Q: The target is the bacterial regulatory protein RecX: MPNARDHALRLLSIRPRSVREISDRLARKGFERTAVEAVVADLADLGLLDDRKFARDWIENRQHFRPTGVIRLRQELFVKGIDREIADQAVREYKNDADEFPAALDLARRKQKLFRKLDADTAKRRLAGFLARRGYESSIVSKVLKELLKENILE

The starting minibinder is: SSNPFGLSKEQAEKAIANVRKLQEYFRKRGINPDKVYFEDALEAMKELGLEDSDIAKLLIEVLRQALGVGFGLSDVVNILKDIAEAQ

Here is the predicted structure of the unmutated complex.
């Protein structure tokens, strides 16, 4: 029968996982709490469990497949079991290396096509709501809407 | 890129419909669709007869990449929606 370490290694061979996910999966398999904690500590020492790396990679993958604002990225990391401090640091690192504005602007330009028959104030409100739901901060939303007005997309 | 898989709008819309069938398949069996593995999704596609469609190979690649990095089926739907809207 596979021990706790073998189960954890098998799970990690499939995809990256947070410490909380590994701990929960081992506990559900019936492994004793001290055995679970020992395996998690050992795999963390080897760098095979790394919530900081998980958070950075999650943000990178999310932006590659579906650009997403930092408010929603924080929520997603929390759902994945990442500590608030670790999620905050990963978001700060992301914001230091990347600008959210171009991706948010591109999304808004594409989405605006669905609102082209609406009056400008209604389209502006719909676009603001859309960007907010994608997790963009109000400063980014305002900057995007201002840019679209300059381009005569929202008159 | 706004289209990382090279799908047309029509292909993305058909893929969305198929992913929603996968979500329903797992929900009916008490399985969280956002926690399934790629192999489970591939087996569900076979049981649902979805491997016969023109977009089956493209959808399998989307599922393989997204589920491989820990995304769920709802994430796949959202990715495909963005692709469809970008066309």
């Amino acid at each position: 029968m596979p021990n706790a370490r073998d189960h954890a290694l098998r799970l990690l061979s499939i995809r990256p996982r947070s410490v909380r996910e590994i701990s929960d999966r081992l506990a559900r398999k019936g492994f004793e709490r001290t055995a679970v904690e020992a395996v998690v500590a050992d795999l963390a020492d080897l760098g095979l469990l790394d919530d900081r790396k998980f958070a950075r990679d999650w943000i990178e993958n999310r932006q590659h497949f579906r650009p997403t604002g930092v408010i929603r990225l924080r929520q997603e990391l929390f759902v994945k079991g990442i500590d608030r401090e670790i999620a905050d640091q990963a978001v700060r690192e992301y914001k230091n290396d990347a600008d959210e504005f171009p991706a948010a602007l591109d999304l808004a330009r594409r989405k605006q096509k669905l609102f082209r028959k609406l009056d400008a104030d209604t389209a502006k409100r719909r676009l603001a709501g859309f960007l907010a739901r994608r997790g963009y901060e109000s400063s980014i939303v305002s900057k995007v809407l201002k840019e679209l007005l300059k381009e005569n997309i929202l008159e | 890129s706004s289209n990382p898989f090279g799908l047309s709008k029509e292909q993305a819309e058909k893929a969305i419909a198929n992913v929603r069938k996968l979500q329903e398949y797992f929900r009916k069996r008490g399985i969280n669709p956002d926690k399934v593995y790629f192999e489970d999704a591939l087996e569900a596609m076979k049981e649902l007869g979805l491997e016969d469609s023109d977009i089956a190979k493209l959808l399998i690649e989307v599922l393989r990449q997204a589920l491989g990095v820990g995304f769920g089926l709802s994430d796949v739907v959202n990715i495909l929606k963005d692709i469809a809207e970008a066309q």

A: All the structures and binding outcomes here are predicted by a model, and none is measured.

Q: What happens on changing the binder's alanine 86 to glutamate? The alanine sits in helix 4, against the target's Arg110.

A: Computed binding goes down, so the starting design remains the current lead. Glu86 still lies against Arg110 but forms no salt bridge with it. The contacts do not explain the loss.

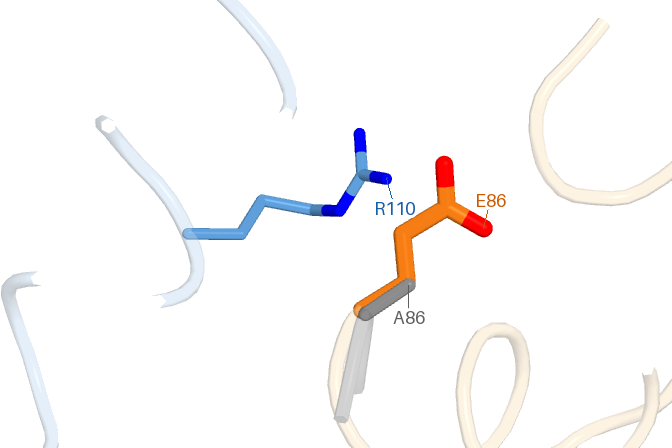
Alanine 86 to glutamate beside RecX's Arg110, with the old side chain gray, the new one orange and target residues blue. Dashes in these pictures mark polar contacts in a single prediction; the text follows the consensus of the predictions, so the two can differ.

Q: What about arginine 64 to lysine in the binder's helix 3, where the arginine has no stable contact with RecX?

A: This variant is more likely to bind, by the model, and becomes the current lead. Lys64 makes no lasting contact either, so the interface offers no explanation.

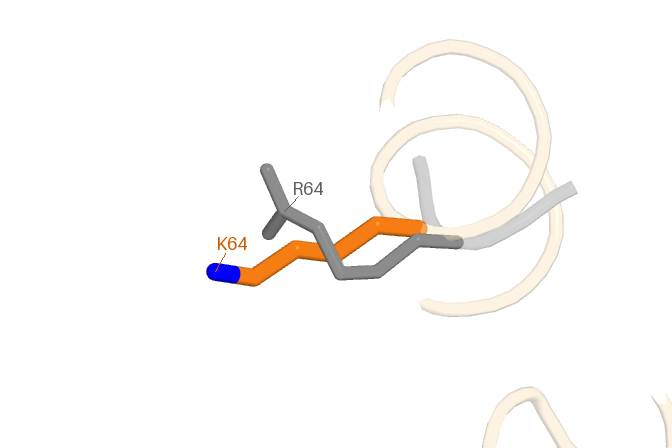
Arginine 64 to lysine, with no target residue near enough to draw.

Q: Suppose helix 4 takes both asparagine 78 to glutamine and aspartate 82 to glutamate. Asn78 rests against RecX's Arg66, and Asp82 forms salt bridges with its Arg66 and Arg134.

A: Computed binding falls sharply, and neither change is kept. The model cannot place this variant reliably. Both changes preserve the chemistry but lengthen the side chain, which may spoil a close fit around Arg66, though their effects cannot be separated.

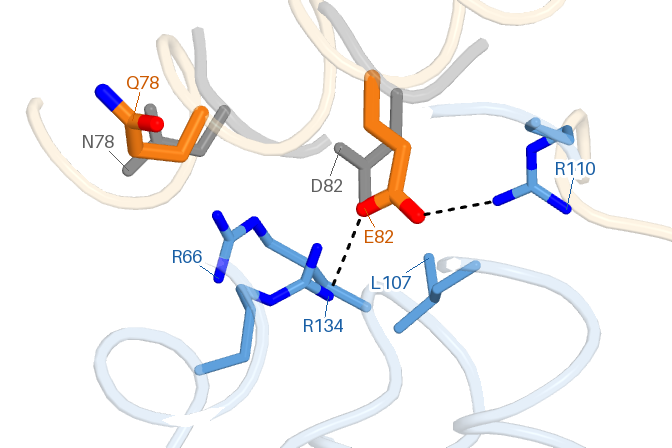
Asparagine 78 to glutamine and aspartate 82 to glutamate, with RecX's Arg66, Leu107, Arg110 and Arg134.

Q: And proline 4 to asparagine with glycine 68 to alanine? The binder's Pro4, in a loop, touches RecX's Phe65, while Gly68 in helix 3 grazes the target's Ile14, Arg15 and Pro16.

A: By the model, the pair is far less likely to bind, and the current lead stands. No dependable bound arrangement emerges. There may be no room for a side chain at position 68, or the loop may need proline's rigidity.

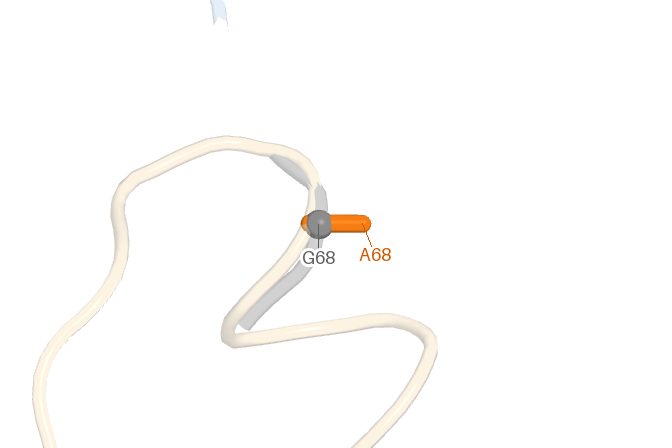
Glycine 68 to alanine, with no target residue within drawing range.

Q: How does the binder fare with leucine 22 to isoleucine in helix 1 and alanine 66 to leucine in helix 3? Neither old residue touches RecX consistently.

A: Computed binding goes up, and both changes join Lys64 in the current lead. Leu66 now reaches the target's Phe65, while the binder's Gln65 loses contact with it. Covering that ring with a larger hydrophobic side chain plausibly helps, but Ile22 could also contribute without touching RecX.

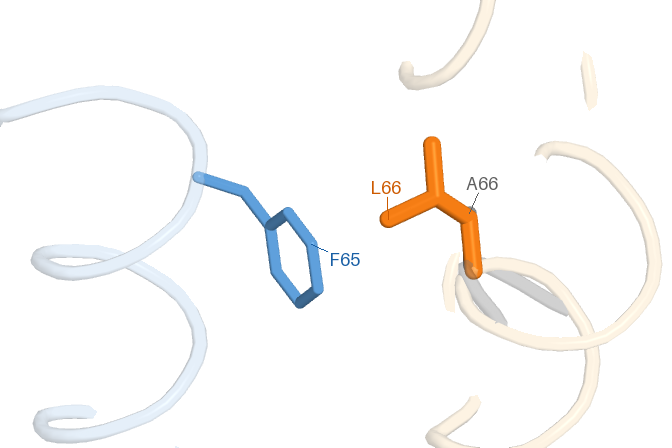
Alanine 66 to leucine beside the target's Phe65.

Q: The binder's Phe71, in a loop, nestles among RecX's Trp58, Asn61, Arg62 and Phe65. What does phenylalanine 71 to tyrosine do?

A: It sends computed binding down steeply, so Phe71 stays. The tyrosine still meets Trp58, Arg62 and Phe65 and hydrogen bonds to the backbone of Asn61 and Arg62, but loses the snug fit against Asn61. Those bonds probably fail to repay the cost of burying a hydroxyl.

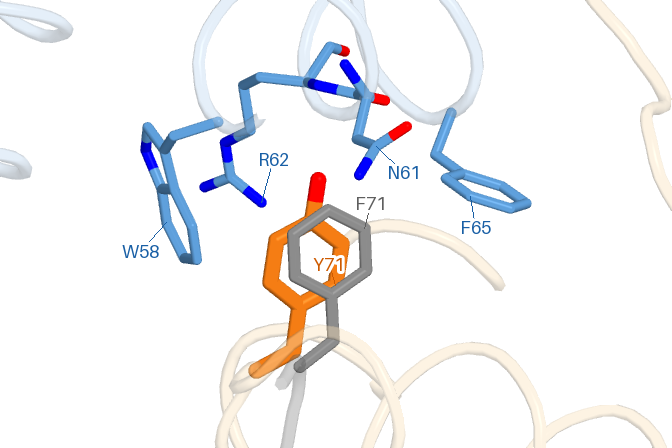
Phenylalanine 71 to tyrosine among RecX's Trp58, Asn61, Arg62 and Phe65.

Q: What of asparagine 78 to alanine plus glutamate 85 to proline, both in helix 4? Asn78 touches the target's Arg66, and Glu85 makes a salt bridge with its Lys111.

A: The variant is much less likely to bind, by the model, and is dropped. Ala78 keeps contact with Arg66, but Pro85 loses the salt bridge and only brushes RecX's Leu114. The backbone hydrogen bond from the binder's Gly70 to RecX's Lys80 also disappears. Proline may distort the helix besides removing a charge, although the alanine could share the blame.

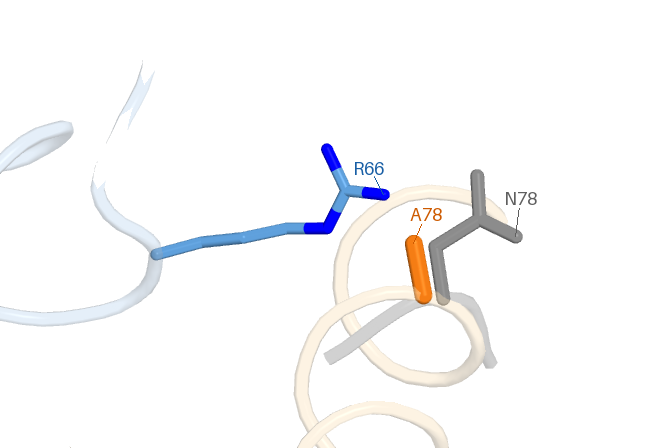
Asparagine 78 to alanine next to the target's Arg66.

Q: In the current lead, Ala86 only skims RecX's Arg110. What follows from alanine 86 to tyrosine?

A: Computed binding is about level, and Ala86 is retained. Tyr86 lies more fully against Arg110, but that contact apparently adds little.

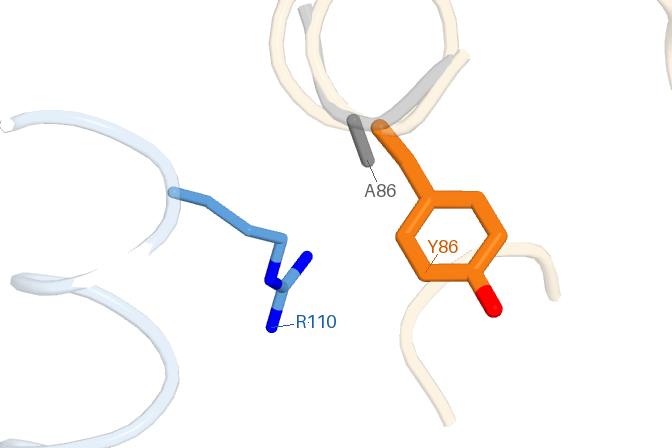
Alanine 86 to tyrosine beside the target's Arg110.

Q: How about phenylalanine 5 to aspartate with glycine 68 to leucine? The binder's loop residue Phe5 leans on RecX's Phe65, and Gly68 lightly touches the target's Ile14, Arg15 and Pro16.

A: There is a large drop in computed binding, leaving the current lead in place. The model finds no convincing way to seat this variant. Aspartate puts a charge where aromatic rings met, and leucine may crowd the target, so either could be responsible.

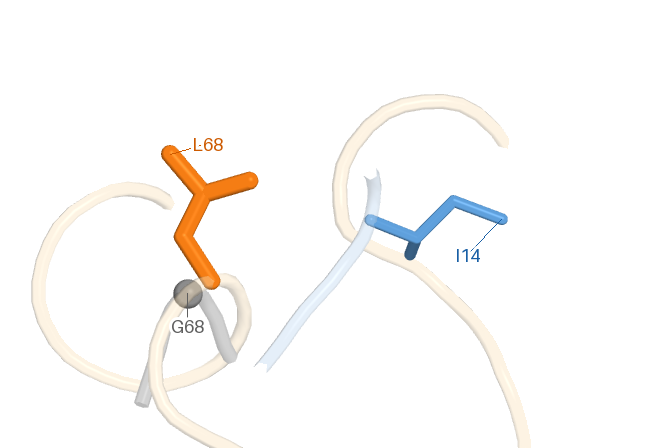
Glycine 68 to leucine near RecX's Ile14, with the variant laid onto the earlier design's pose.

Q: The binder's Leu66 sits against the target's Phe65. What does leucine 66 to tyrosine bring?

A: Computed binding goes far down, and the leucine stays. Tyr66 still touches Phe65, and the binder's Gln65 regains contact, but its Phe5 and Ile79 both come away from that ring. The bulkier side chain seems to disrupt the hydrophobic cluster there.

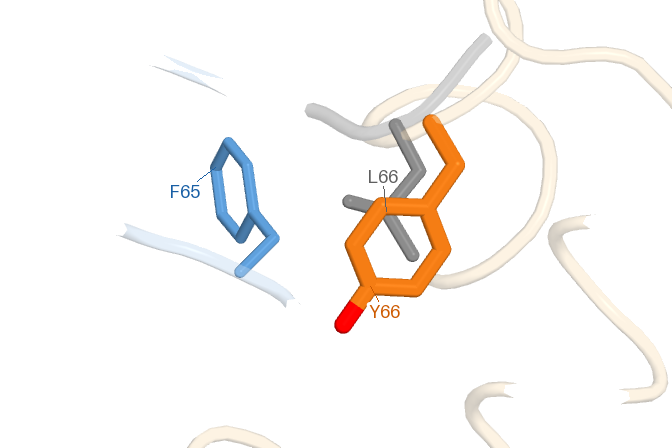
Leucine 66 to tyrosine next to RecX's Phe65.

Q: Consider tyrosine 37 to aspartate with asparagine 78 to aspartate. Tyr37, in a binder loop, contacts RecX's Ile14 and hydrogen bonds to its Arg17, while Asn78 lies along the target's Arg66.

A: By the model, this variant is far more likely to bind, and it becomes the current lead. Asp37 keeps the Ile14 contact and forms salt bridges with RecX's Arg15 and Arg17. Asp78 stays against Arg66 without forming one. The new charge pairs are the likeliest reason, though extra negative charge near Arg66 may help too.

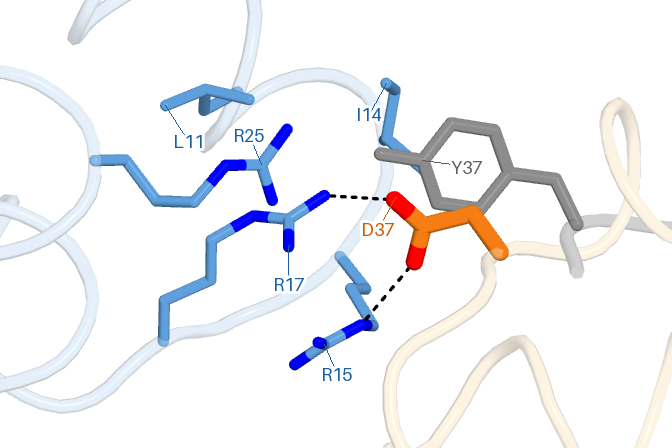
Tyrosine 37 to aspartate, with RecX's Leu11, Ile14, Arg15, Arg17 and Arg25.

Q: What about proline 4 to lysine with aspartate 75 to glutamate? Pro4 touches RecX's Phe65. Asp75, in the binder's helix 4, forms a salt bridge with the target's Arg62 and sits near its Glu76.

A: Computed binding drops heavily, and neither change carries forward. Lys4 contacts RecX's His64 and Phe65, and the binder's Asp82 settles against the target's Arg66. Glu75, however, loses the salt bridge while staying near the negative Glu76. Keeping the repulsion without the attraction could explain the fall, as could a looser loop without proline.

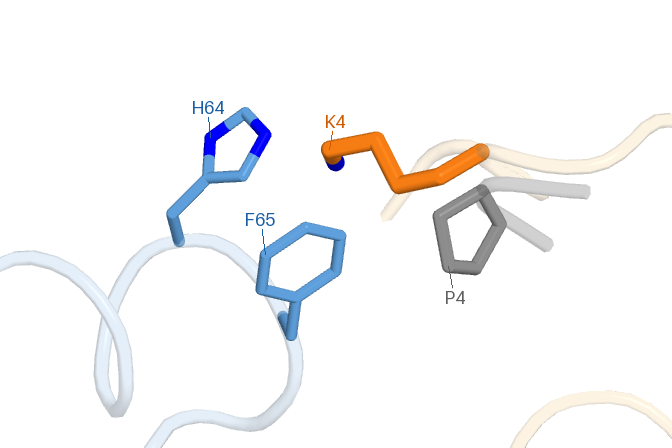
Proline 4 to lysine beside the target's His64 and Phe65.

Q: And leucine 66 to arginine, where the binder's leucine meets RecX's Phe65?

A: That makes the design much less likely to bind, by the model, so Leu66 is kept. The placement is too uncertain to read contacts from. A long, charged side chain presumably suits this hydrophobic cluster poorly.

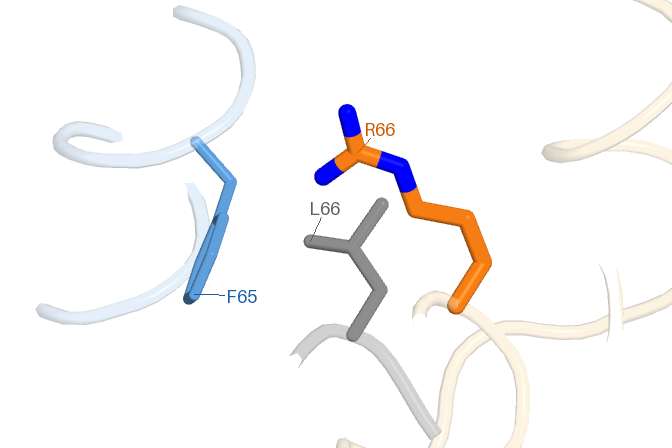
Leucine 66 to arginine, shown with the target's Phe65.

Q: What if phenylalanine 71 to tyrosine comes with glutamate 85 to aspartate? Phe71 still fits among RecX's Trp58, Asn61, Arg62 and Phe65, and Glu85 pairs with its Lys111.

A: Computed binding declines, and the current lead holds. Tyr71 again trades close packing against Asn61 for hydrogen bonds to the target's backbone. Asp85 hardly reaches Lys111, suggesting it is too short for the salt bridge. Either change might account for the loss.

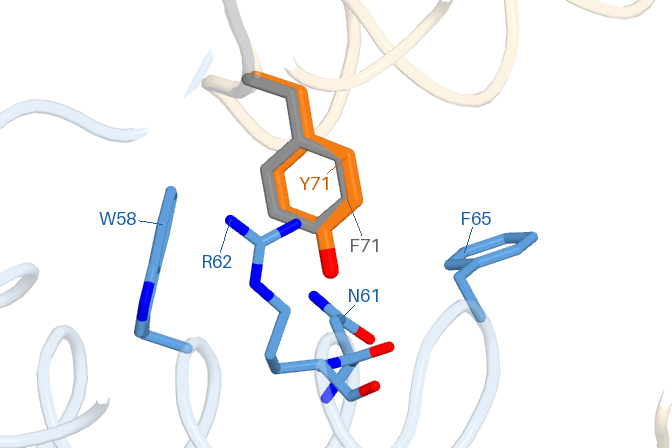
Phenylalanine 71 to tyrosine, with the target's Trp58, Asn61, Arg62 and Phe65.

Q: Then what does phenylalanine 71 to tyrosine do alone, in that same pocket with the current lead?

A: The variant is less likely to bind, by the model, and is set aside. Tyr71 makes the same backbone hydrogen bonds, and the binder's Ile79 loses touch with RecX's Phe65. The hydroxyl alone is therefore enough to lower computed binding, perhaps by shifting the ring, and the cost of Asp85 remains unclear.

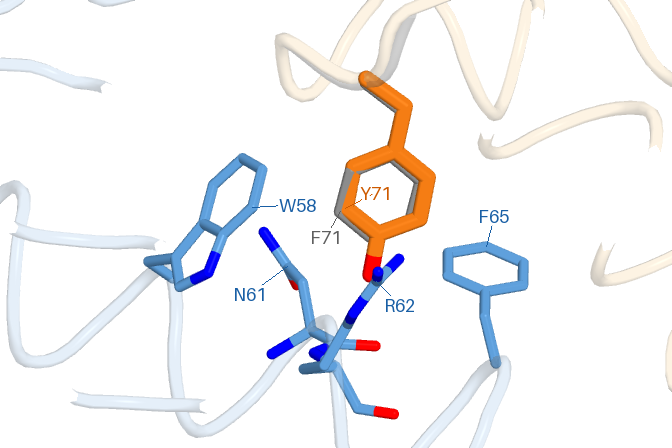
Phenylalanine 71 to tyrosine, surrounded by RecX's Trp58, Asn61, Arg62 and Phe65.

Q: How do phenylalanine 5 to valine and phenylalanine 71 to leucine fare together? Both binder rings touch RecX's Phe65, and Phe71 also meets its Trp58, Asn61 and Arg62.

A: Computed binding plunges, so both rings stay. Val5 has no persistent contact, and Leu71 reaches only Trp58 and Arg62. The smaller side chains probably leave Phe65 poorly covered, though the share of each is unknown.

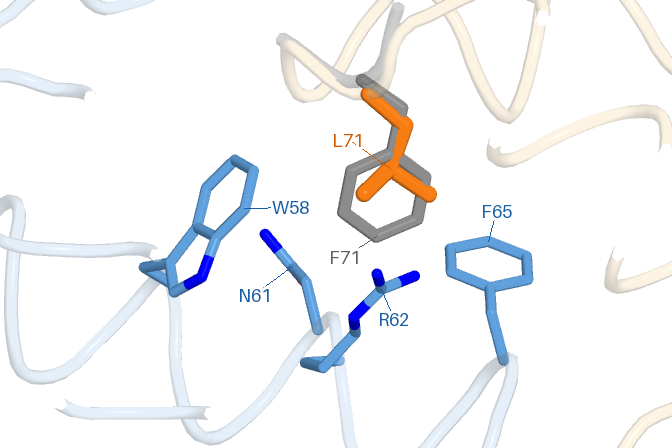
Phenylalanine 71 to leucine among the target's Trp58, Asn61, Arg62 and Phe65.

Q: The binder's Asp37 touches RecX's Ile14 and forms salt bridges with its Arg15 and Arg17. What comes of aspartate 37 to arginine?

A: Computed binding goes down, and Asp37 remains. Arg37 has no stable hold on the target, although the binder's Asp82 gains close contact with RecX's Arg66. The target's nearby arginines likely repel the reversed charge.

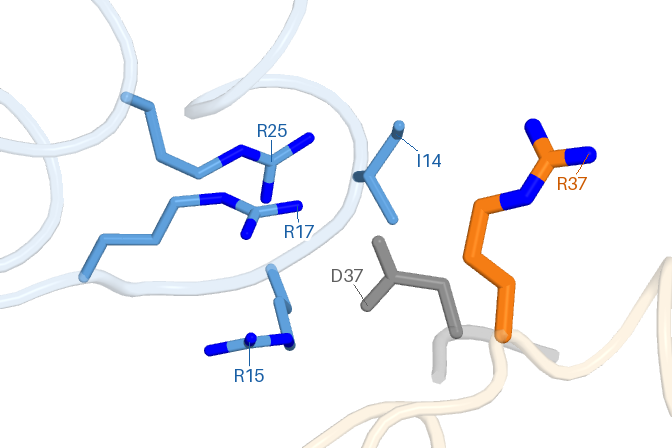
Aspartate 37 to arginine, with RecX's Ile14, Arg15, Arg17 and Arg25.

Q: Which design comes out best overall?

A: The current lead, which the model finds far more likely to bind than the start. It carries leucine 22 to isoleucine, tyrosine 37 to aspartate, arginine 64 to lysine, alanine 66 to leucine and asparagine 78 to aspartate.

Its sequence is: SSNPFGLSKEQAEKAIANVRKIQEYFRKRGINPDKVDFEDALEAMKELGLEDSDIAKLLIEVLKQLLGVGFGLSDVVDILKDIAEAQ

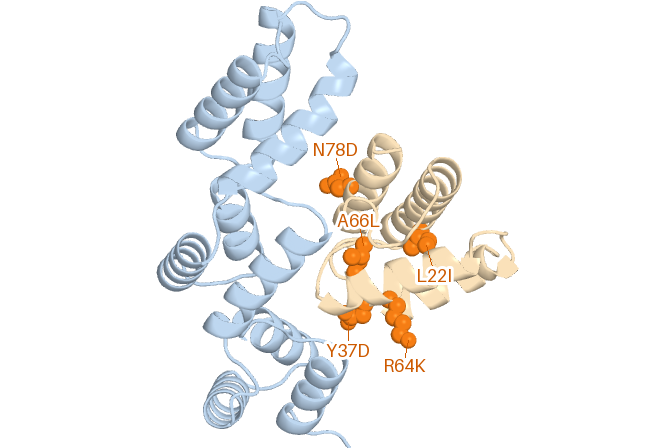
The whole final complex, with RecX pale blue, the binder pale orange and side chains that differ from the start as orange spheres.

Q: What does this target want from a binder?

A: The predictions favor a hydrophobic cluster around RecX's Phe65, made by the binder's Pro4, Phe5, Leu66, Phe71 and Ile79. Phenylalanine is preferred at position 71, where it also meets the target's Trp58, Asn61 and Arg62, and leucine suits position 66.

Around that cluster, they favor acidic side chains of the proper length facing RecX's positive charges: Asp37 toward Arg15 and Arg17, Asp75 toward Arg62, Asp82 toward Arg66 and Arg134, and Glu85 toward Lys111.

On the binder, they disfavor tyrosine at 71, tyrosine or arginine at 66, arginine at 37 and glutamate at 86. Less certainly, since these changes come only in pairs, they also argue against replacing Pro4, Phe5 or Gly68, lengthening Asp75 or Asp82, and putting proline in helix 4.